# Designing a minibinder for a HigA antitoxin

How can a small protein grip a surface where oily side chains lie among charged ones? Covering the hydrophobic groups is favorable, but nearby charges need either water or a partner. This is the problem posed by a site on the HigA family addiction module antitoxin from an unclassified Caballeronia.

The target sequence, possibly a single domain of the protein: MQTHPARTPGTALKDLLEKNQLKQSEAAKKLEISEALLSLMIKDKARITTDMAVKIERVIGGSADQLVYPQLVADLAKAREAA

The starting binder, 94 residues long: SSEYVDLGNEFFDAVDDGDTELAAEIADRLMNDPEAKEEVINYLADMALGEEGFDELIESAEAKRDEMRGMGSDKIADLYQYIADKLRERRAQQ

Predicted complex (target, then binder):
């Protein structure tokens, strides 16, 4: 039975950058976004939108699904708790 | 639209690259286009996760405002000031 530890979009993005041997500054330049915004996405302080996830997949690699699915699961859990 | 968001991201990238001439040009375009400014603010506000997300975006914008002001890049600094002000407004509406 496989359990999922708390994997977040930010940790998934950080792992992707490390796998591709990209510093955050290099990745921000390739994505044409600020280093500050990229840093916040990695820290889970900014959302990785679906458009951004597709851009990351296109420009850097990996799977957009792996960046956004954990966020969706977390958002649903939070919404259910508040209801 | 995504066109306005792309322009906003182009501005941020230009600032990070130290291309102050391009950044000032884009800042001027954004400051003179109310719809574009609003869409950039909507984009940033939608991405902020909780009050801490807003606070970090605001702090980043204010740090860049101060840096650009110190360099004499007033058009760039004015846009960062606008961003910080609007994000504070949106944060208060949470």
């Amino acid at each position: 039975m496989q359990t999922h530890p708390a994997r977040t979009p930010g940790t998934a993005l950080k792992d992707l950058l490390e796998k591709n041997q990209l510093k955050q500054s290099e990745a921000a330049k390739k994505l044409e976004i600020s280093e500050a915004l990229l840093s916040l996405m990695i820290k889970d302080k900014a959302r990785i939108t679906t458009d951004m996830a597709v851009k990351i997949e296109r420009v850097i690699g990996g799977s957009a699904d792996q960046l956004v699915y954990p966020q969706l699961v977390a958002d649903l859990a939070k919404a259910r708790e508040a209801a | 639209s995504s066109e306005y968001v792309d322009l906003g991201n182009e501005f941020f990238d230009a600032v990070d690259d130290g291309d102050t001439e391009l950044a000032a040009e884009i800042a001027d375009r954004l400051m003179n286009d109310p719809e574009a400014k609003e869409e950039v603010i909507n984009y940033l506000a939608d991405m902020a996760l909780g009050e801490e997300g807003f606070d970090e975006l605001i702090e980043s914008a204010e740090a860049k405002r101060d840096e650009m002001r110190g360099m004499g890049s007033d058009k760039i600094a004015d846009l960062y000031q606008y961003i910080a002000d609007k994000l504070r407004e949106r944060r208060a509406q949470q």

Nothing here has been assayed; all structures and effects on binding are computed predictions. Each design makes substitutions in the parent sequence, meaning the best binder so far.

## 1. N9→E

Would the N9→E design outcompete the parent sequence? No, it is predicted to lose. N9, in binder helix 1, only grazes target E32 and I33, and the variant has no reliable binding pose. The added negative charge may repel E32.

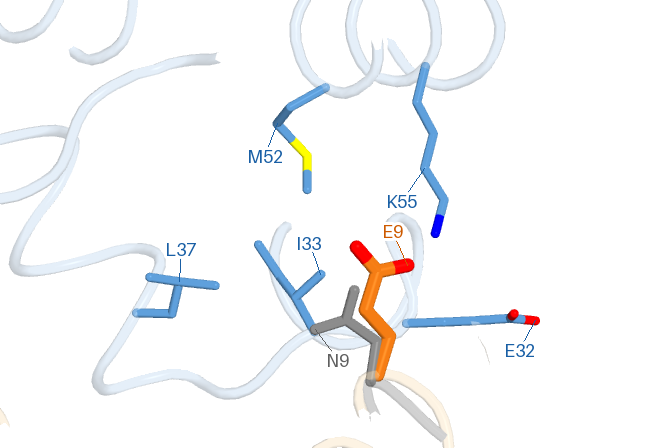
N9→E overlaid on the parent pose near target E32 and I33, with the old side chain gray, the new one orange and target residues blue. In every panel, a dashed line is a polar contact in that particular model; some don't hold up in repeat predictions, and the text doesn't count them.

## 2. Y43→K

Is Y43→K expected to enhance or reduce affinity? It is expected to reduce it. Y43, in binder helix 3, rests against target L37, whereas the lysine variant cannot be placed with confidence. A charged side chain probably suits that leucine less than an aromatic ring does.

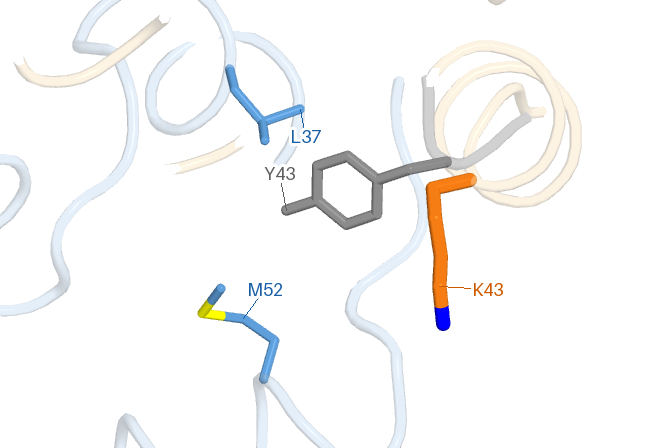
Y43→K beside target L37 and M52.

## 3. D16→E and D46→A

Is D16→E with D46→A neutral for binding? No, the pair is predicted to be detrimental. Binder D16 lies against target S34 and E35 and hydrogen-bonds to the E35 backbone, while binder D46 skims target R47. The new pose is uncertain. Longer glutamate may fit poorly, though either substitution could be responsible.

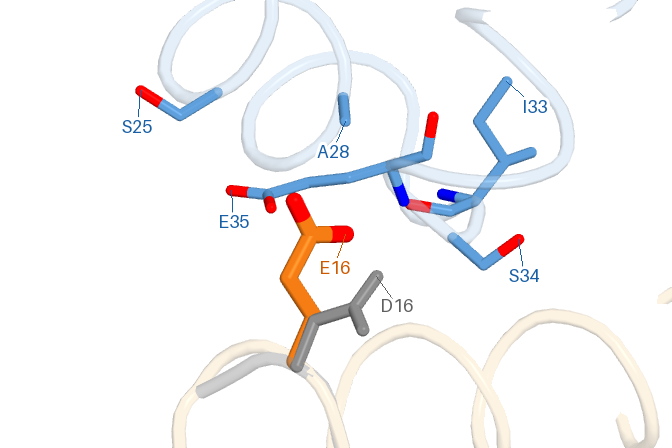
D16→E overlaid on the parent pose near target S34 and E35.

## 4. E52→R

Does E52→R improve binding? No, modelled binding worsens. E52, in binder helix 4, forms a salt bridge with target K45. Arginine would turn that attraction into repulsion, which may explain why no convincing complex emerges.

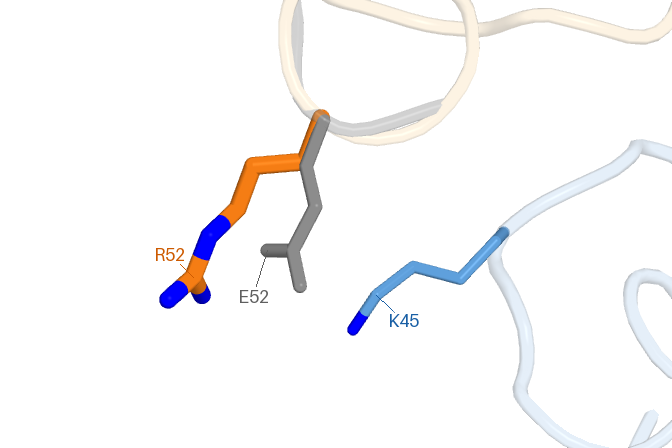
E52→R overlaid on the parent pose near target K45.

## 5. E52→V and E56→H

What is the impact of E52→V with E56→H? It is predicted to be negative. These binder glutamates pair with target K45 and K43 respectively, and E56 also leans on target L40. The variant's placement is unresolved, plausibly because both negative charges are gone.

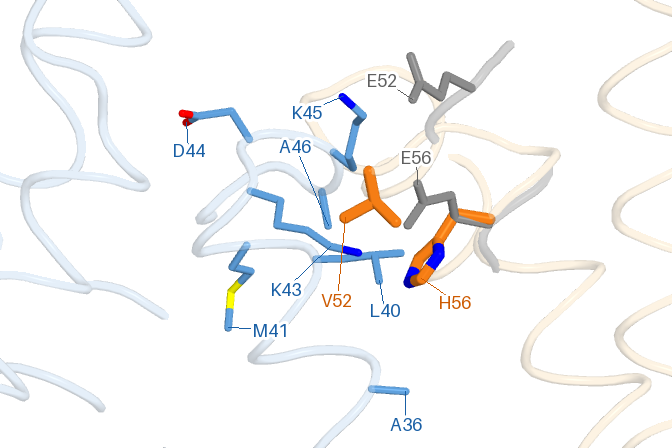
E52→V and E56→H overlaid on the parent pose near target L40, K43 and K45.

## 6. F12→I and L49→F

If we introduce F12→I and L49→F, should the binder improve? No, expect a decline. Binder F12 touches target S34. Binder loop residue L49 lies along target K45, A46 and R47, with a backbone hydrogen bond to K45. Both substitutions stay hydrophobic, so shape may matter, but there is no dependable pose to show how.

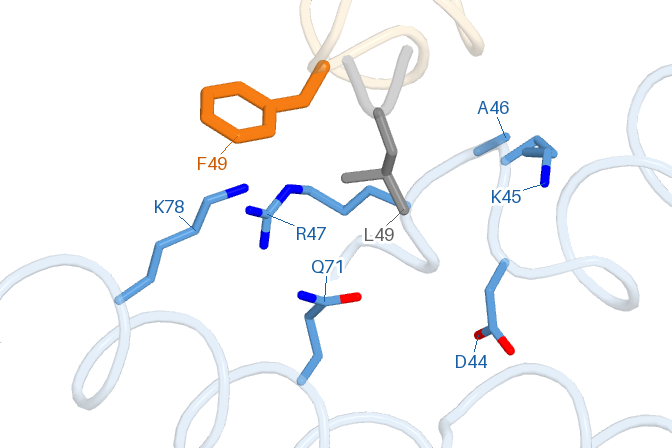
L49→F overlaid on the parent pose near target K45, A46 and R47.

## 7. L57→Q

Would L57→Q outcompete the parent sequence? No, it is predicted to fall behind. L57, in binder helix 4, meets target L40, and the glutamine variant finds no clear pose. A polar amide is probably a poor partner for that hydrophobic surface.

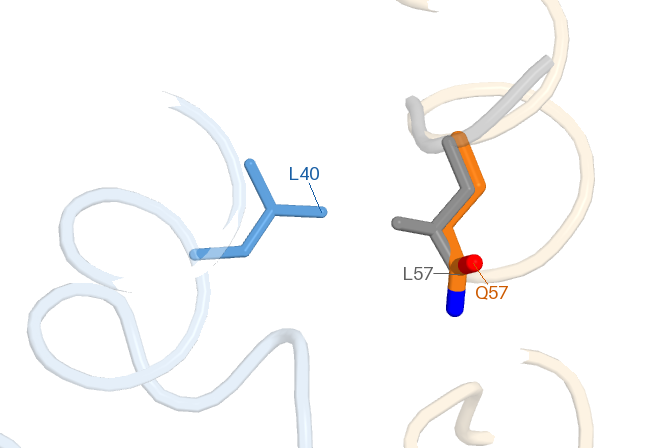
L57→Q overlaid on the parent pose near target L40.

## 8. A48→L

Is A48→L expected to raise or lower affinity? It is expected to raise it greatly, and this design becomes the parent sequence. Alanine in this binder loop just brushes target K45; leucine also reaches target L40 and A46, still lightly. Elsewhere, binder D13 gains a salt bridge with target K29. Leucine may fill space or steady the loop, but such light contacts do not fully explain the gain.

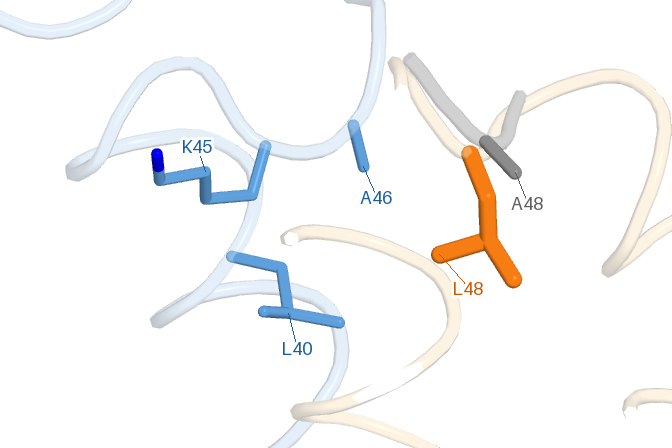
A48→L beside target L40, K45 and A46.

## 9. D16→Y and E52→W

Is D16→Y with E52→W a neutral change? No, it is computed to be highly detrimental. In the parent, binder D16 hydrogen-bonds to the backbone of target E35 despite their like charges, and binder E52 rests on target K45. The variant lacks a trustworthy pose; bulky rings may crowd either polar spot.

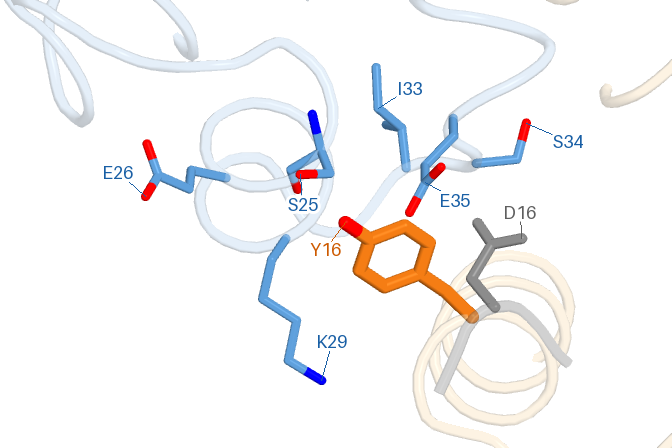
D16→Y overlaid on the parent pose near target K29, S34 and E35.

## 10. M47→W and E56→W

Does M47→W with E56→W improve binding? No, predicted binding is far worse. Binder M47 contacts target L37 and shares a backbone hydrogen bond with target R47, while binder E56 pairs with target K43. No firm pose remains, perhaps because of tryptophan's bulk, the lost charge or both.

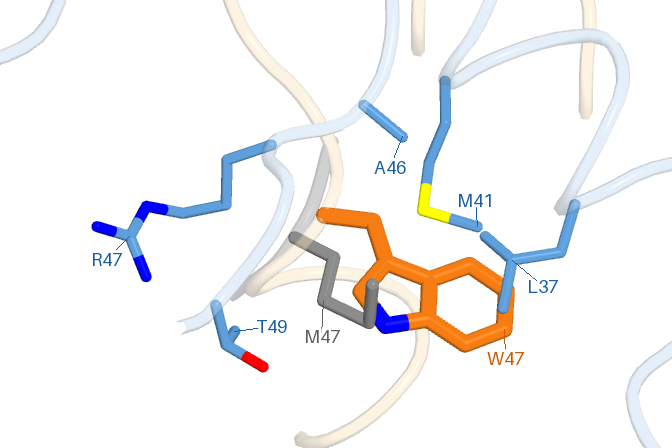
M47→W overlaid on the parent pose near target L37 and R47.

## 11. N9→Y and E56→Q

How do N9→Y and E56→Q affect binding? The predicted impact is strongly negative, with the pose left in doubt. Glutamine keeps roughly the size of binder E56 but cannot form its salt bridge with target K43. That loss may matter, although the new tyrosine near target E32 and I33 could also interfere.

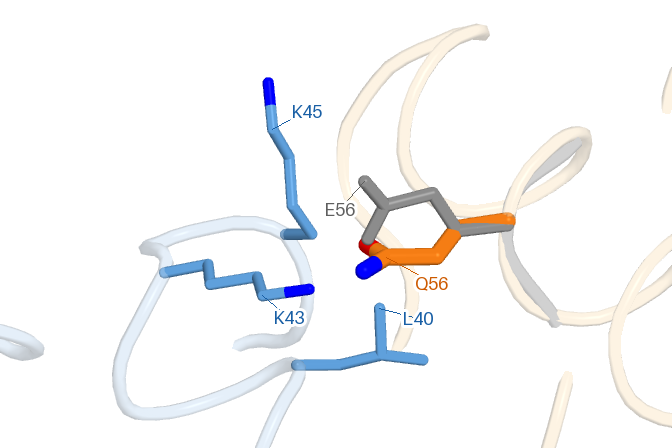
E56→Q overlaid on the parent pose near target L40, K43 and K45.

## 12. D13→K and D16→N

If we introduce D13→K and D16→N, should the binder improve? Yes, improvement is expected, and both are carried forward. Binder position 13 trades its salt bridge with target K29 for packing against target E32. Binder N16 hydrogen-bonds to the target backbone at A28 and I33 instead of E35. Removing a negative charge beside E35 plausibly helps, though neither substitution is tried alone.

Neighboring contacts shift too: binder F12 gains target I33, binder E56 gains packing against target K45, and binder Y43 loses its packing against target L37.

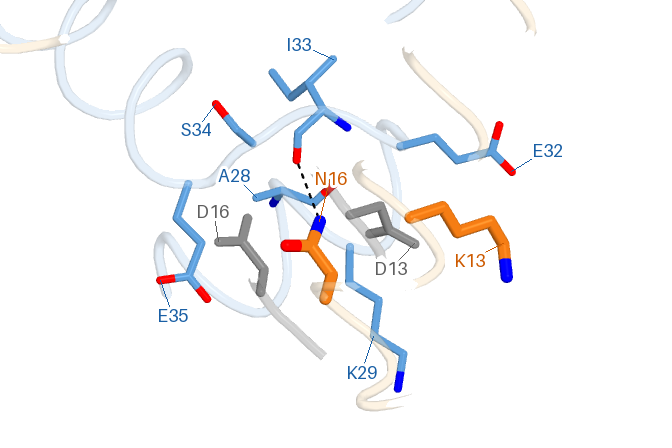
D13→K and D16→N beside target A28, K29, E32, I33 and E35.

## 13. L48→I and E56→R

Would L48→I with E56→R outcompete the parent sequence? No, it is predicted to lose badly, and has no reliable pose. Binder E56 now forms salt bridges with both target K43 and K45, so arginine would face two like charges. Isoleucine's different branching might also disturb the binder loop beside target L40, K45 and A46.

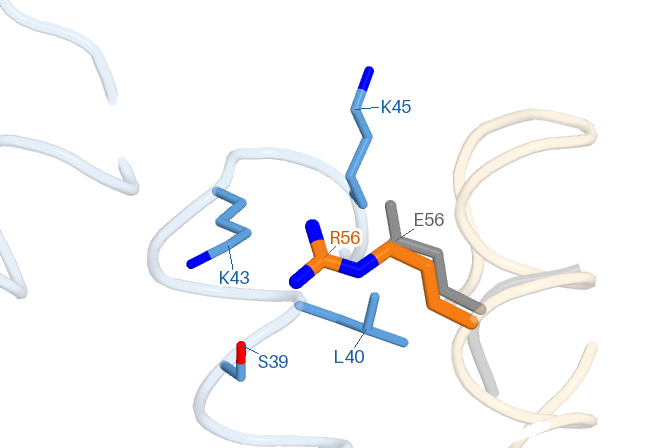
E56→R beside target L40, K43 and K45.

## 14. L57→F

Is L57→F expected to enhance or reduce affinity? It is expected to enhance it, and joins the parent sequence. Leucine contacts target L40, whereas phenylalanine spans target A36, L37 and L40. Together with the glutamine result, this suggests that the patch rewards broader hydrophobic coverage.

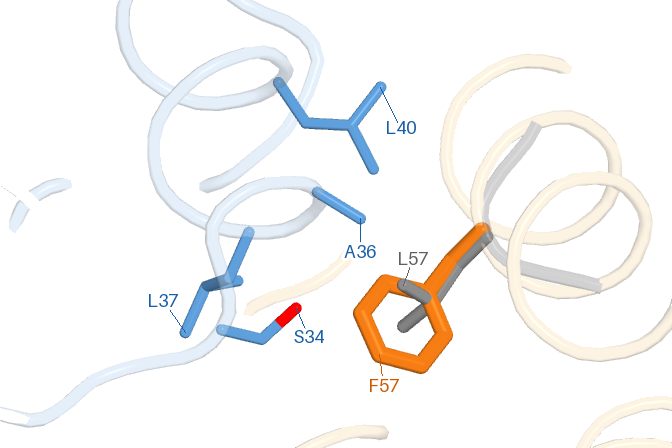
L57→F beside target S34, A36, L37 and L40.

## 15. F12→W and D46→M

Is F12→W with D46→M neutral for binding? No, the pair is predicted to be beneficial, and both are kept. Binder W12 retains phenylalanine's contacts with target I33 and S34. Binder M46 grazes target T49 as well as R47, which aspartate already skims. Elsewhere, binder D17 gains a salt bridge with target K29, while binder M47 and F57 settle against target R47 and S34 respectively. The benefit may come from this wider adjustment and cannot be assigned to one substitution.

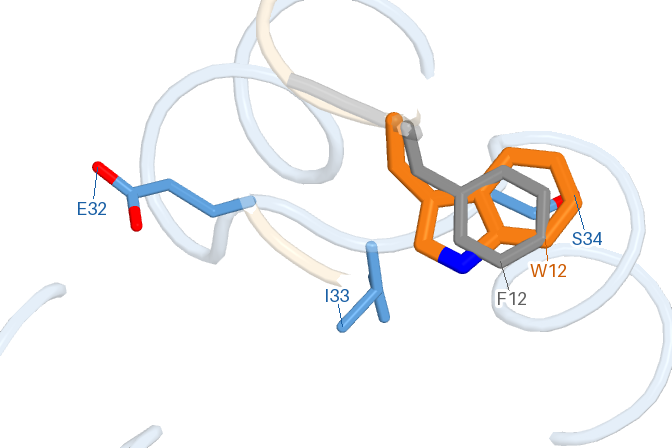
F12→W beside target E32, I33 and S34.

## 16. K13→R and D17→Q

What is the impact of K13→R with D17→Q? It is predicted to be negligible, so the parent sequence stays. Binder R13 adds a salt bridge to the existing contact with target E32, while binder Q17 loses the one with target K29. The two effects may cancel.

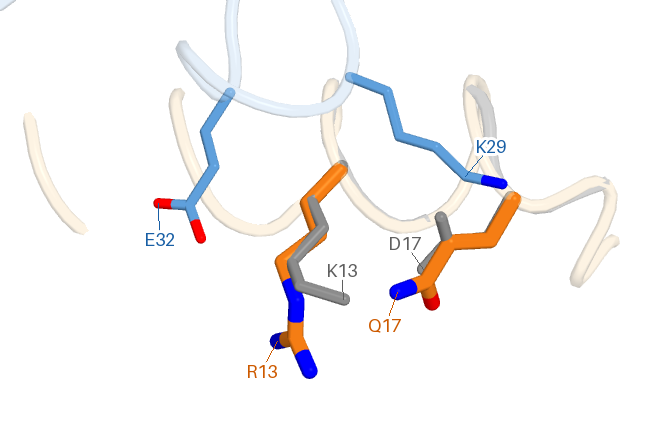
K13→R and D17→Q beside target K29 and E32.

## What does this target want from a binder?

The best design is number 15, which carries F12→W, D13→K, D16→N, D46→M, A48→L and L57→F. It is predicted to bind far better than the start, with a confidently modelled interface.

Its sequence: SSEYVDLGNEFWKAVNDGDTELAAEIADRLMNDPEAKEEVINYLAMMLLGEEGFDEFIESAEAKRDEMRGMGSDKIADLYQYIADKLRERRAQQ

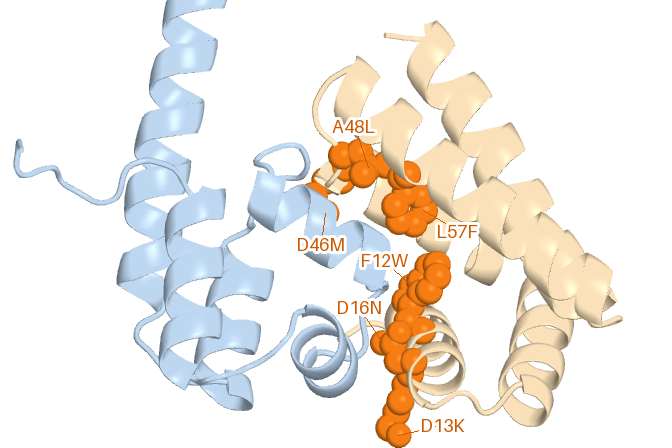
The final complex, with the target pale blue, the binder pale orange and side chains that differ from the start as orange spheres.

The predictions favor hydrophobic coverage bordered by complementary charges. Phenylalanine at binder position 57 covers target A36, L37 and L40, and leucine at binder position 48 brings a large gain on its own. Binder M47 and L49 supply packing and backbone hydrogen bonds along target K45 to R47, while binder glutamates 52 and 56 meet the target lysines at 43 and 45.

In binder helix 1, the favored combination is aromatic W12 against target I33 and S34, K13 beside target E32, neutral N16 bonding to the target backbone, and acidic D17 facing target K29.

The predictions argue against lysine at binder position 43, charge reversal at 52 and a polar side chain at 57. Less directly, since the evidence comes from paired substitutions, they also discourage removing the charge at 56 or placing large rings at 16, 47, 49 and 52.